The target is a DUF4288 domain-containing protein from an unclassified member of the Methylococcaceae, and the sequence used here may represent just one domain of it. The site is largely helical, a mixture of acidic and aromatic side chains with a little contribution from loops.

Target sequence: MVKHSEMLKIDGTYQIISAEAPVQLDNPVCDIDRETARQNALADAREDWGSDYSMVQYVLNKDMDAYDDICAMEKSAVYLEVLNEASSAWYPDFSMVKYSLEKDLEAYKDVQ

The binder was a 123-residue nanobody, numbered here sequentially along the chain.

Starting sequence: QVKLEESGGGSVQAGGSLRLSCAASGHTYYTYYMGWFRQVPGKEREGVARIFEIYNLTWYADSVRDRFTISQDNAKNTVYLQMNSLKLEDTAIYYCTLFHKERGPGSRAENVWGQGTQVTVSS

The predicted pose of the binder on its target:
């Protein structure tokens, strides 16, 4: 269980927003139900590919495959830490999240 | 800032071959694809070949399928287009491109374009 200290960067300064009960480290992908995640990924794919409906469908399918792969992985503390960073960079592009997650997990293992 | 530099264009007789190269510099980010588009003056720019590293997918326009091959050298951030069995209709300016997102939620994918390299096929 990890205590979550609430600091937010606002206008170039850090501010303490709130301190509450200890918070478990969230899974920013798998804690979102699959259909909600799918709708977010679909909206993202449409934004990137527009009227290229074949690519929208292809990218969505790849994103949902990546969502499933991410959520099938062993959920260690290092997995959650790296996943949170990858998700903050790429959510809801699950293909990019997975790619970043796997690269960073491999790098972590190489320095152990 | 990402920059793309094309090379390998030129003139060749029909049936010949050329190899285009495109080196990306100034980037360490994830992309949807690197690839090639071409443009004949007075016509719209059209896709030729794209390599989607993150999907392990290559795409080709129907007009070049089985004649052109796109490949990538990950160590150098370079993409290549091998053009075989060239036809008069392949004459165009060939543009290298990157289609990528910046880090951060809500970013949109955008193309970065090279300066273009002329390919001229003669009979």
């Amino acid at each position: 269980m990890v205590k979550h200290s609430e600091m937010l960067k606002i206008d170039g300064t850090y501010q303490i927003i709130s301190a509450e009960a200890p918070v478990q480290l969230d899974n920013p992908v798998c804690d979102i139900d699959r259909e909600t995640a799918r709708q977010n990924a679909l909206a993202d794919a449409r934004e990137d590919w527009g009227s290229d409906y074949s690519m929208v469908q292809y990218v969505l399918n790849k994103d949902m495959d990546a969502y499933d792969d991410i959520c099938a992985m062993e959920k260690s503390a290092v997995y959650l830490e790296v996943l949170n960073e990858a998700s903050s960079a790429w959510y809801p592009d699950f293909s990019m999240v997975k790619y970043s997650l796997e690269k960073d997990l491999e790098a972590y293992k190489d320095v152990q | 800032q990402v920059k793309l530099e094309e090379s390998g264009g030129g003139s060749v007789q029909a049936g010949g071959s050329l190899r285009l190269s495109c080196a990306a510099s100034g980037h360490t980010y994830y992309t949807y694809y690197m690839g090639w588009f071409r443009q004949v003056p007075g016509k719209e720019r059209e896709g030729v070949a794209r390599i989607f590293e993150i999907y392990n997918l290559t795409w080709y326009a129907d007009s070049v399928r089985d004649r052109f091959t796109i490949s990538q050298d990950n160590a150098k951030n370079t993409v290549y287009l091998q053009m075989n069995s060239l036809k008069l209709e392949d004459t165009a300016i060939y543009y290298c491109t990157l289609f990528h997102k910046e880090r951060g939620p809500g970013s949109r994918a955008e193309n970065v374009w090279g300066q273009g390299t002329q390919v001229t096929v003669s009979s």

In the starting model, CDR1 lay against the target's Asp48, Trp49 and Trp90, CDR2 reached toward its Met55, Tyr58 and Val59, and CDR3 ran past its Asp44, Asp48 and Ala89. All structures and binding outcomes were computed from modelled interfaces, and none was measured. Each mutant was compared with the parent, meaning the best design up to that point.

## Mutant 1: Y30F and Y55W

The Y30F/Y55W mutant was predicted to gain affinity, and it became the parent. In CDR1, Phe30 kept the old tyrosine's contacts with the target's Trp90, Met96 and Tyr99, giving up only Ser100. In CDR2, Trp55 lay against the same target residues as Tyr55 had: Tyr58, Val59, Lys62 and Ser95. A larger ring may have covered that surface better, and the mostly nonpolar neighbours of position 30 may have had little use for a hydroxyl, but the two mutations were never tested apart.

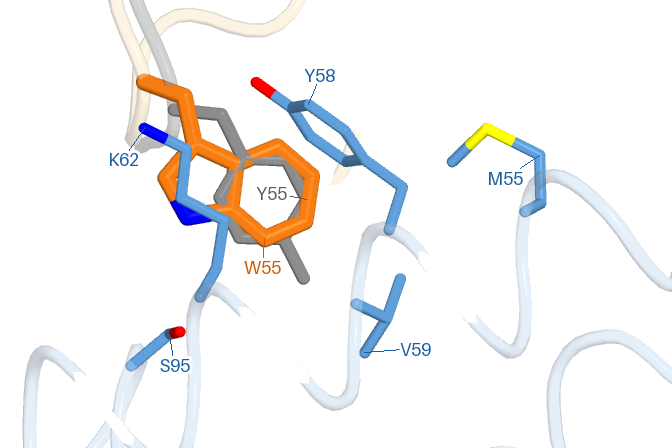
Y55W beside the target's Met55, Tyr58, Val59, Lys62 and Ser95, with the old side chain in gray, the new one in orange and target residues in blue. These views use one predicted model apiece and draw its polar contacts as dashes; some don't hold up in repeat predictions, and the text doesn't count them.

## Mutant 2: R103P

Carrying R103P, the binder outperformed the parent in predicted binding, and the mutation was kept. Arg103 in CDR3 had formed a salt bridge with the target's Glu85 and rested against Ala89 and Trp90. Proline gave up the salt bridge but held both nonpolar contacts, while the binder's Tyr29 now reached Trp90 and its Lys101 settled against Asp48. The proline ring probably suited the tryptophan surface and stiffened the loop in a useful shape.

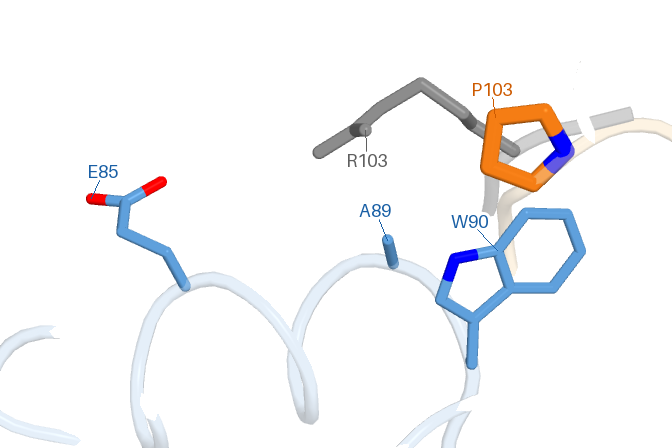
R103P with the target's Glu85, Ala89 and Trp90.

## Mutant 3: Y32L

With Y32L, the binder was expected to attach far less firmly, so the parent stayed. Tyr32 in CDR1 had hydrogen-bonded to the target's Asp48 and Asp93 while lying against Asp48 and Trp49. Leucine, shorter and without a hydroxyl, made no lasting contact with the target.

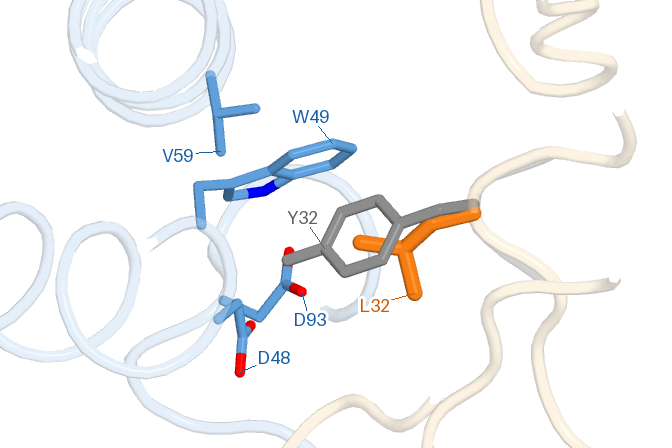
Y32L with the target's Asp48, Trp49, Val59 and Asp93.

## Mutant 4: E102Y

Introducing E102Y severely compromised the predicted affinity, and it was dropped. Either side chain at this CDR3 position only grazed the target's Trp90, so the effect seemed indirect. The binder's Tyr32 lost its hold on Asp48, hydrogen bond included, and its Tyr29 left Trp90. New contacts from binder Trp55 to Ser95 and binder Phe99 to Asp48 evidently did not compensate.

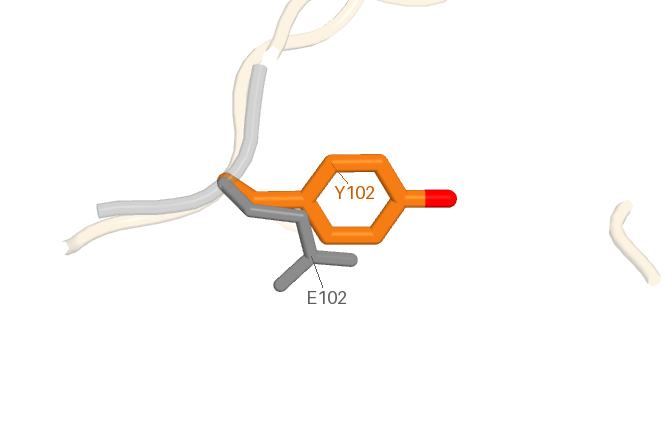
E102Y, with no target residue near enough to be drawn.

## Mutant 5: Y29F and R108I

Between Y29F/R108I and the parent, the predicted advantage went to the parent. Phe29 touched the target's Trp90 just as Tyr29 had. Arg108 in CDR3 had donated a hydrogen bond to the backbone of target Glu47, whereas isoleucine merely brushed Glu47 and Asp48. Removing a positive donor from an acidic patch was a plausible cause, though Y29F could have contributed.

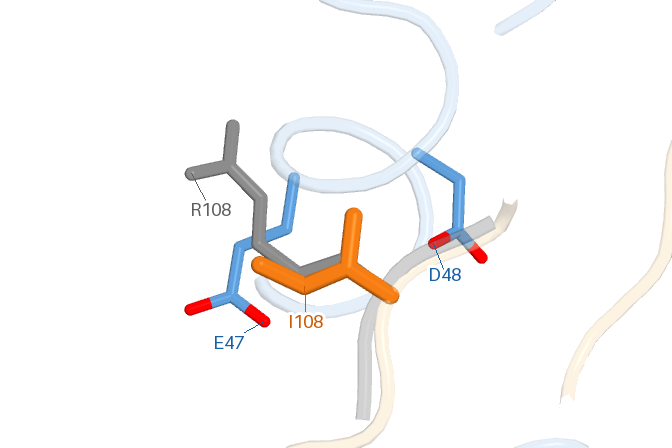
R108I with the target's Glu47 and Asp48.

## Mutant 6: W55F and K101R

The W55F/K101R mutant was predicted to lose a great deal of affinity and was set aside. In the parent, Trp55 covered the target's Tyr58, Val59 and Lys62, while Lys101 formed salt bridges with Asp44, Asp48 and Asp93 and also touched Trp90. The mutant could not be placed reliably on the target, leaving no new contacts to interpret. The broader arginine head may have fitted poorly among the aspartates, or phenylalanine may have covered too little surface.

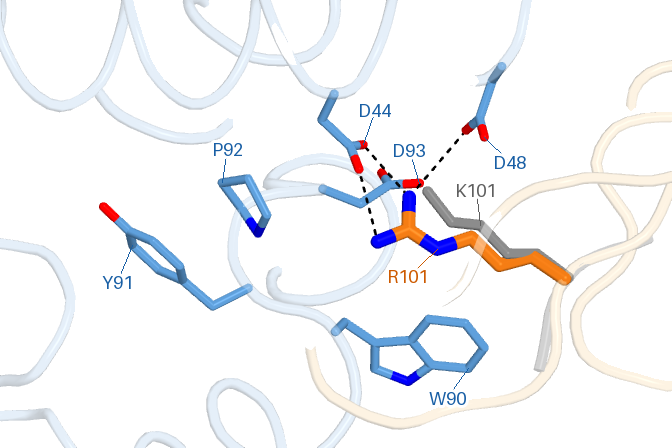
K101R with nearby target residues, including Asp44, Asp48, Trp90 and Asp93.

## Mutant 7: Y29V and Y32F

The binder bearing Y29V and Y32F underperformed the parent in predicted binding, and neither was kept. Val29 no longer held the target's Trp90. Phe32 stayed against Trp49 but lost Asp48 and Asp93, having no hydroxyl to offer them. Either loss could have mattered.

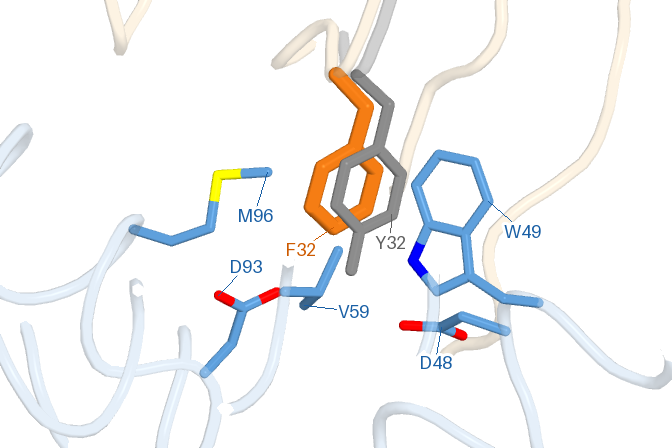
Y32F with the target's Asp48, Trp49, Val59, Asp93 and Met96.

## Mutant 8: E102S and R108P

Carrying E102S and R108P, the binder was expected to hold the target much less firmly, and the parent stood. Ser102, like the glutamate, scarcely met the target's Trp90. Pro108 only skimmed Glu47 and Asp48, without arginine's hydrogen bond to the Glu47 backbone. The binder's Lys101 also lost close packing against Asp48 and Trp90, and its Pro103 left Ala89. This suggested that CDR3 had shifted, though either mutation could have been responsible.

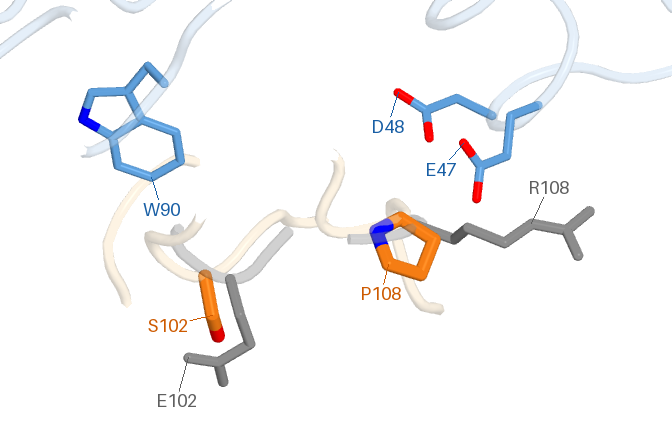
R108P and E102S with the target's Glu47, Asp48 and Trp90.

## Mutant 9: P103S

P103S sharply reduced the predicted affinity, so proline stayed. Serine still touched the target's Ala89 and Trp90, and the only contact lost was between binder Trp55 and target Val59, which hardly explained so large an effect. Since proline had also bettered arginine here, its rigidity and compact nonpolar ring probably counted for more than simply touching those residues.

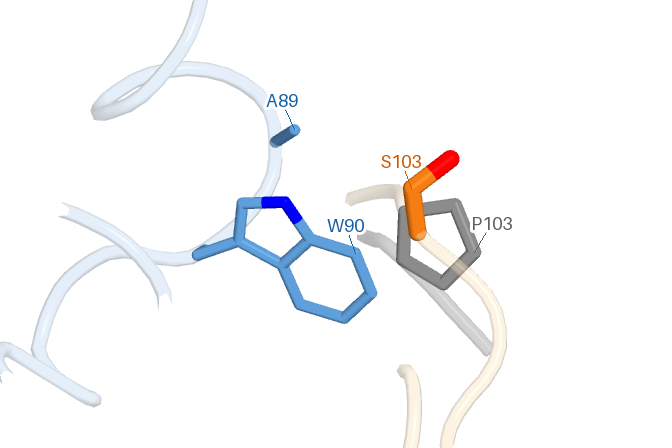
P103S with the target's Ala89 and Trp90.

## Mutant 10: Y29L

Against Y29L, the parent held a large predicted advantage and was retained. Leucine failed to keep the tyrosine's contact with the target's Trp90. Elsewhere, the binder's Tyr32 and Lys101 lost packing against Asp48 and its Phe52 left Trp49, although its Ile54 gained Met96. Phenylalanine had kept the Trp90 contact and valine had not, so it seemed to need an aromatic ring. That alone did not explain why this mutant fell further than the one containing valine.

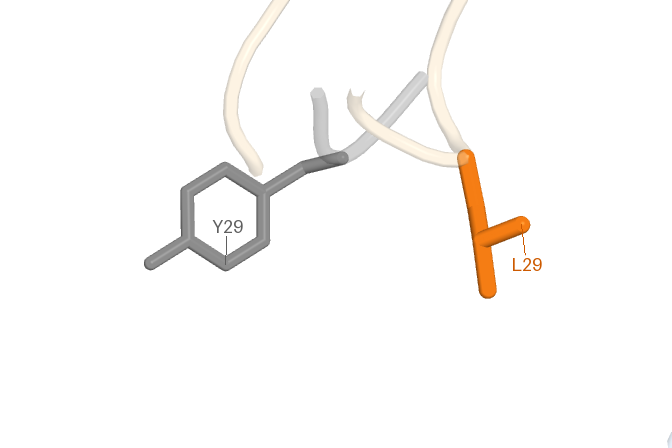
Y29L with the parent superimposed on the mutant's pose, and no target residue near enough to be drawn.

## Mutant 11: Y32F

On its own, Y32F was predicted to lose affinity, and it was not kept. The ring remained against the target's Trp49, but the hydrogen bonds to Asp48 and Asp93 disappeared, as did the contact between binder Phe52 and Trp49. This isolated the value of the hydroxyl and showed that Y32F could have accounted for the decline in mutant 7.

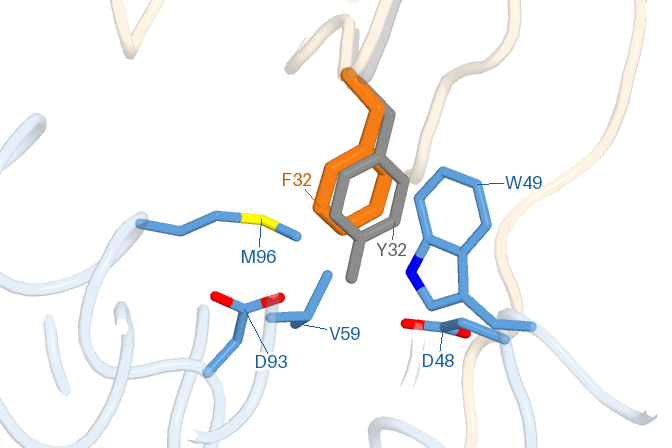
Y32F with the target's Asp48, Trp49, Val59, Asp93 and Met96.

## Mutant 12: Y32W

The Y32W mutant fell short of the parent in predicted binding, and tyrosine stayed. The indole touched the target's Trp49 and reached Val59 but bonded to neither aspartate. Meanwhile the binder's Phe52 lost Trp49 and its Trp55 lost Val59. The larger ring apparently took surface from its neighbours while giving up the polar contacts.

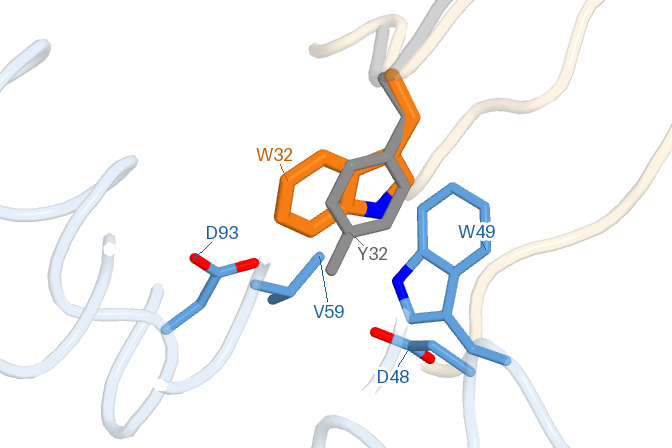
Y32W with the target's Asp48, Trp49, Val59 and Asp93.

## Mutant 13: Y33V

With Y33V, the binder was expected to attach far more weakly, and the mutation was discarded. Valine still met the target's Trp49, but the interface rearranged. The binder's Tyr32 left Asp48 for Met96, its Tyr29 lost Trp90, and its Arg50 and Phe52 picked up Met55 and Tyr58, respectively. The bulk of Tyr33 may have been holding CDR1 in register.

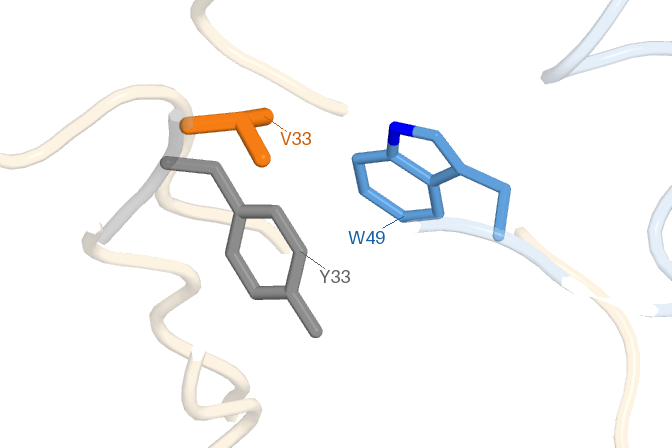
Y33V with the target's Trp49.

## Mutant 14: L57Y

Introducing L57Y improved the predicted affinity, and this mutant became the parent. Both leucine and tyrosine at this CDR2 position lay against the target's Tyr58. With no new partner involved, the likely explanation was a broader, ring-against-ring contact.

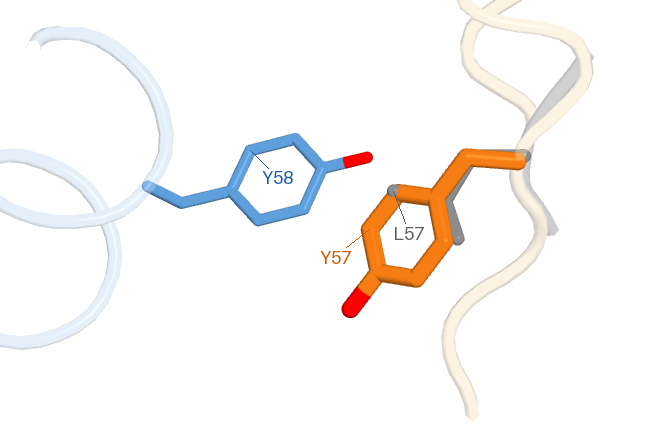
L57Y with the target's Tyr58.

## Mutant 15: G104S

Between G104S and the new parent, the predictions strongly favored the parent, which was kept. Serine preserved glycine's backbone hydrogen bond to the backbone of target Ala89. However, the binder's Pro103 lost Ala89, its Lys101 lost packing against Asp48, and its Tyr29 lost Trp90. This stretch of CDR3 may have needed a conformation, or a closeness of approach, that glycine best allowed.

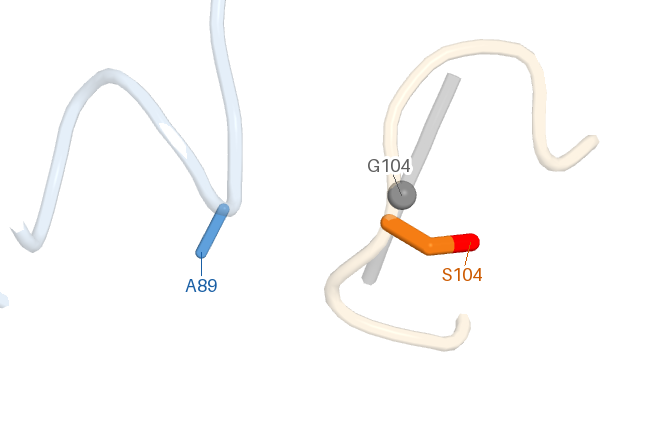
G104S with the target's Ala89.

## Mutant 16: Y32L

In the L57Y background, Y32L was predicted to lose affinity, though less drastically than before, and it was not kept. Leucine touched the target's Trp49 this time but gave up the tyrosine's hydrogen bond and packing with Asp48. The binder's Lys101 also lost packing there, while its Phe99 gained some. Every replacement for Tyr32 had lost the bond to Asp48, and each had fared worse.

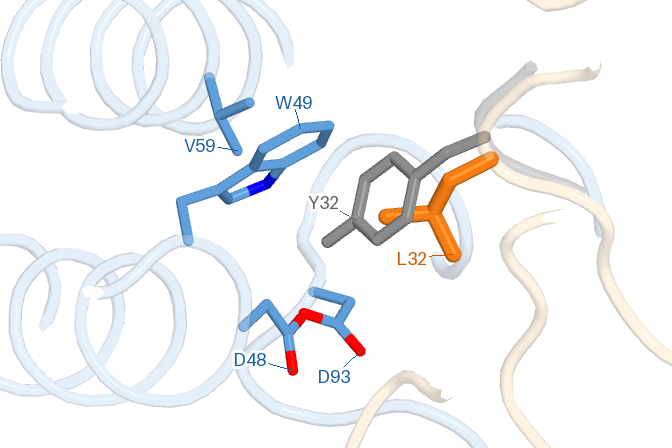
Y32L with the target's Asp48, Trp49, Val59 and Asp93.

## The best design

Mutant 14 was the best overall, carrying Y30F, Y55W, L57Y and R103P. It was predicted to bind far better than the starting nanobody, with moderate confidence in the modelled interface.

Final sequence: QVKLEESGGGSVQAGGSLRLSCAASGHTYFTYYMGWFRQVPGKEREGVARIFEIWNYTWYADSVRDRFTISQDNAKNTVYLQMNSLKLEDTAIYYCTLFHKEPGPGSRAENVWGQGTQVTVSS

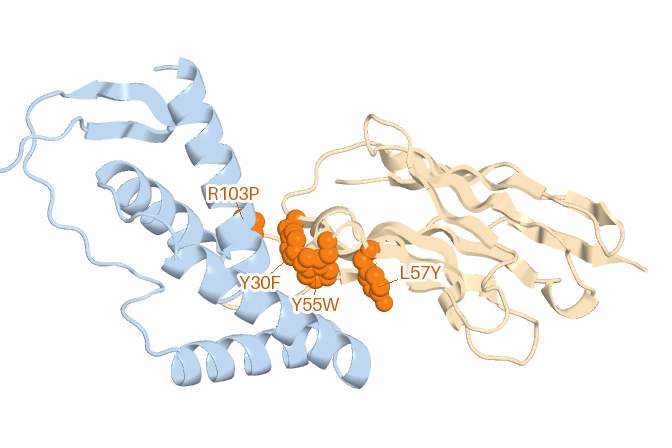
The final complex, with the target in pale blue, the binder in pale orange and the side chains that differ from the start as orange spheres.

## What this target wants

At the target's acidic patch, the predictions favored well-placed donors. The binder's Lys101 bridged Asp44, Asp48 and Asp93, while its Tyr32 hydroxyl and Ala109 backbone bonded to Asp48. Binder Arg108 lay beside Glu47, and binder Arg50 paired with Asp52.

Around that patch they favored aromatic rings: binder Tyr29 and Phe30 on Trp90, Tyr33, Phe52 and Phe99 on Trp49, and Trp55 and Tyr57 on Tyr58. In CDR3 they favored a rigid Pro103 followed by Gly104 against the target's Ala89.

They disfavored aliphatic replacements at binder positions 29, 32 and 33, phenylalanine or tryptophan at 32, and serine at 103 or 104. Glu102 seemed best left alone despite its minimal contact. The evidence for Phe30, Trp55, Lys101 and Arg108 came only from paired mutations, so their individual contributions remained uncertain.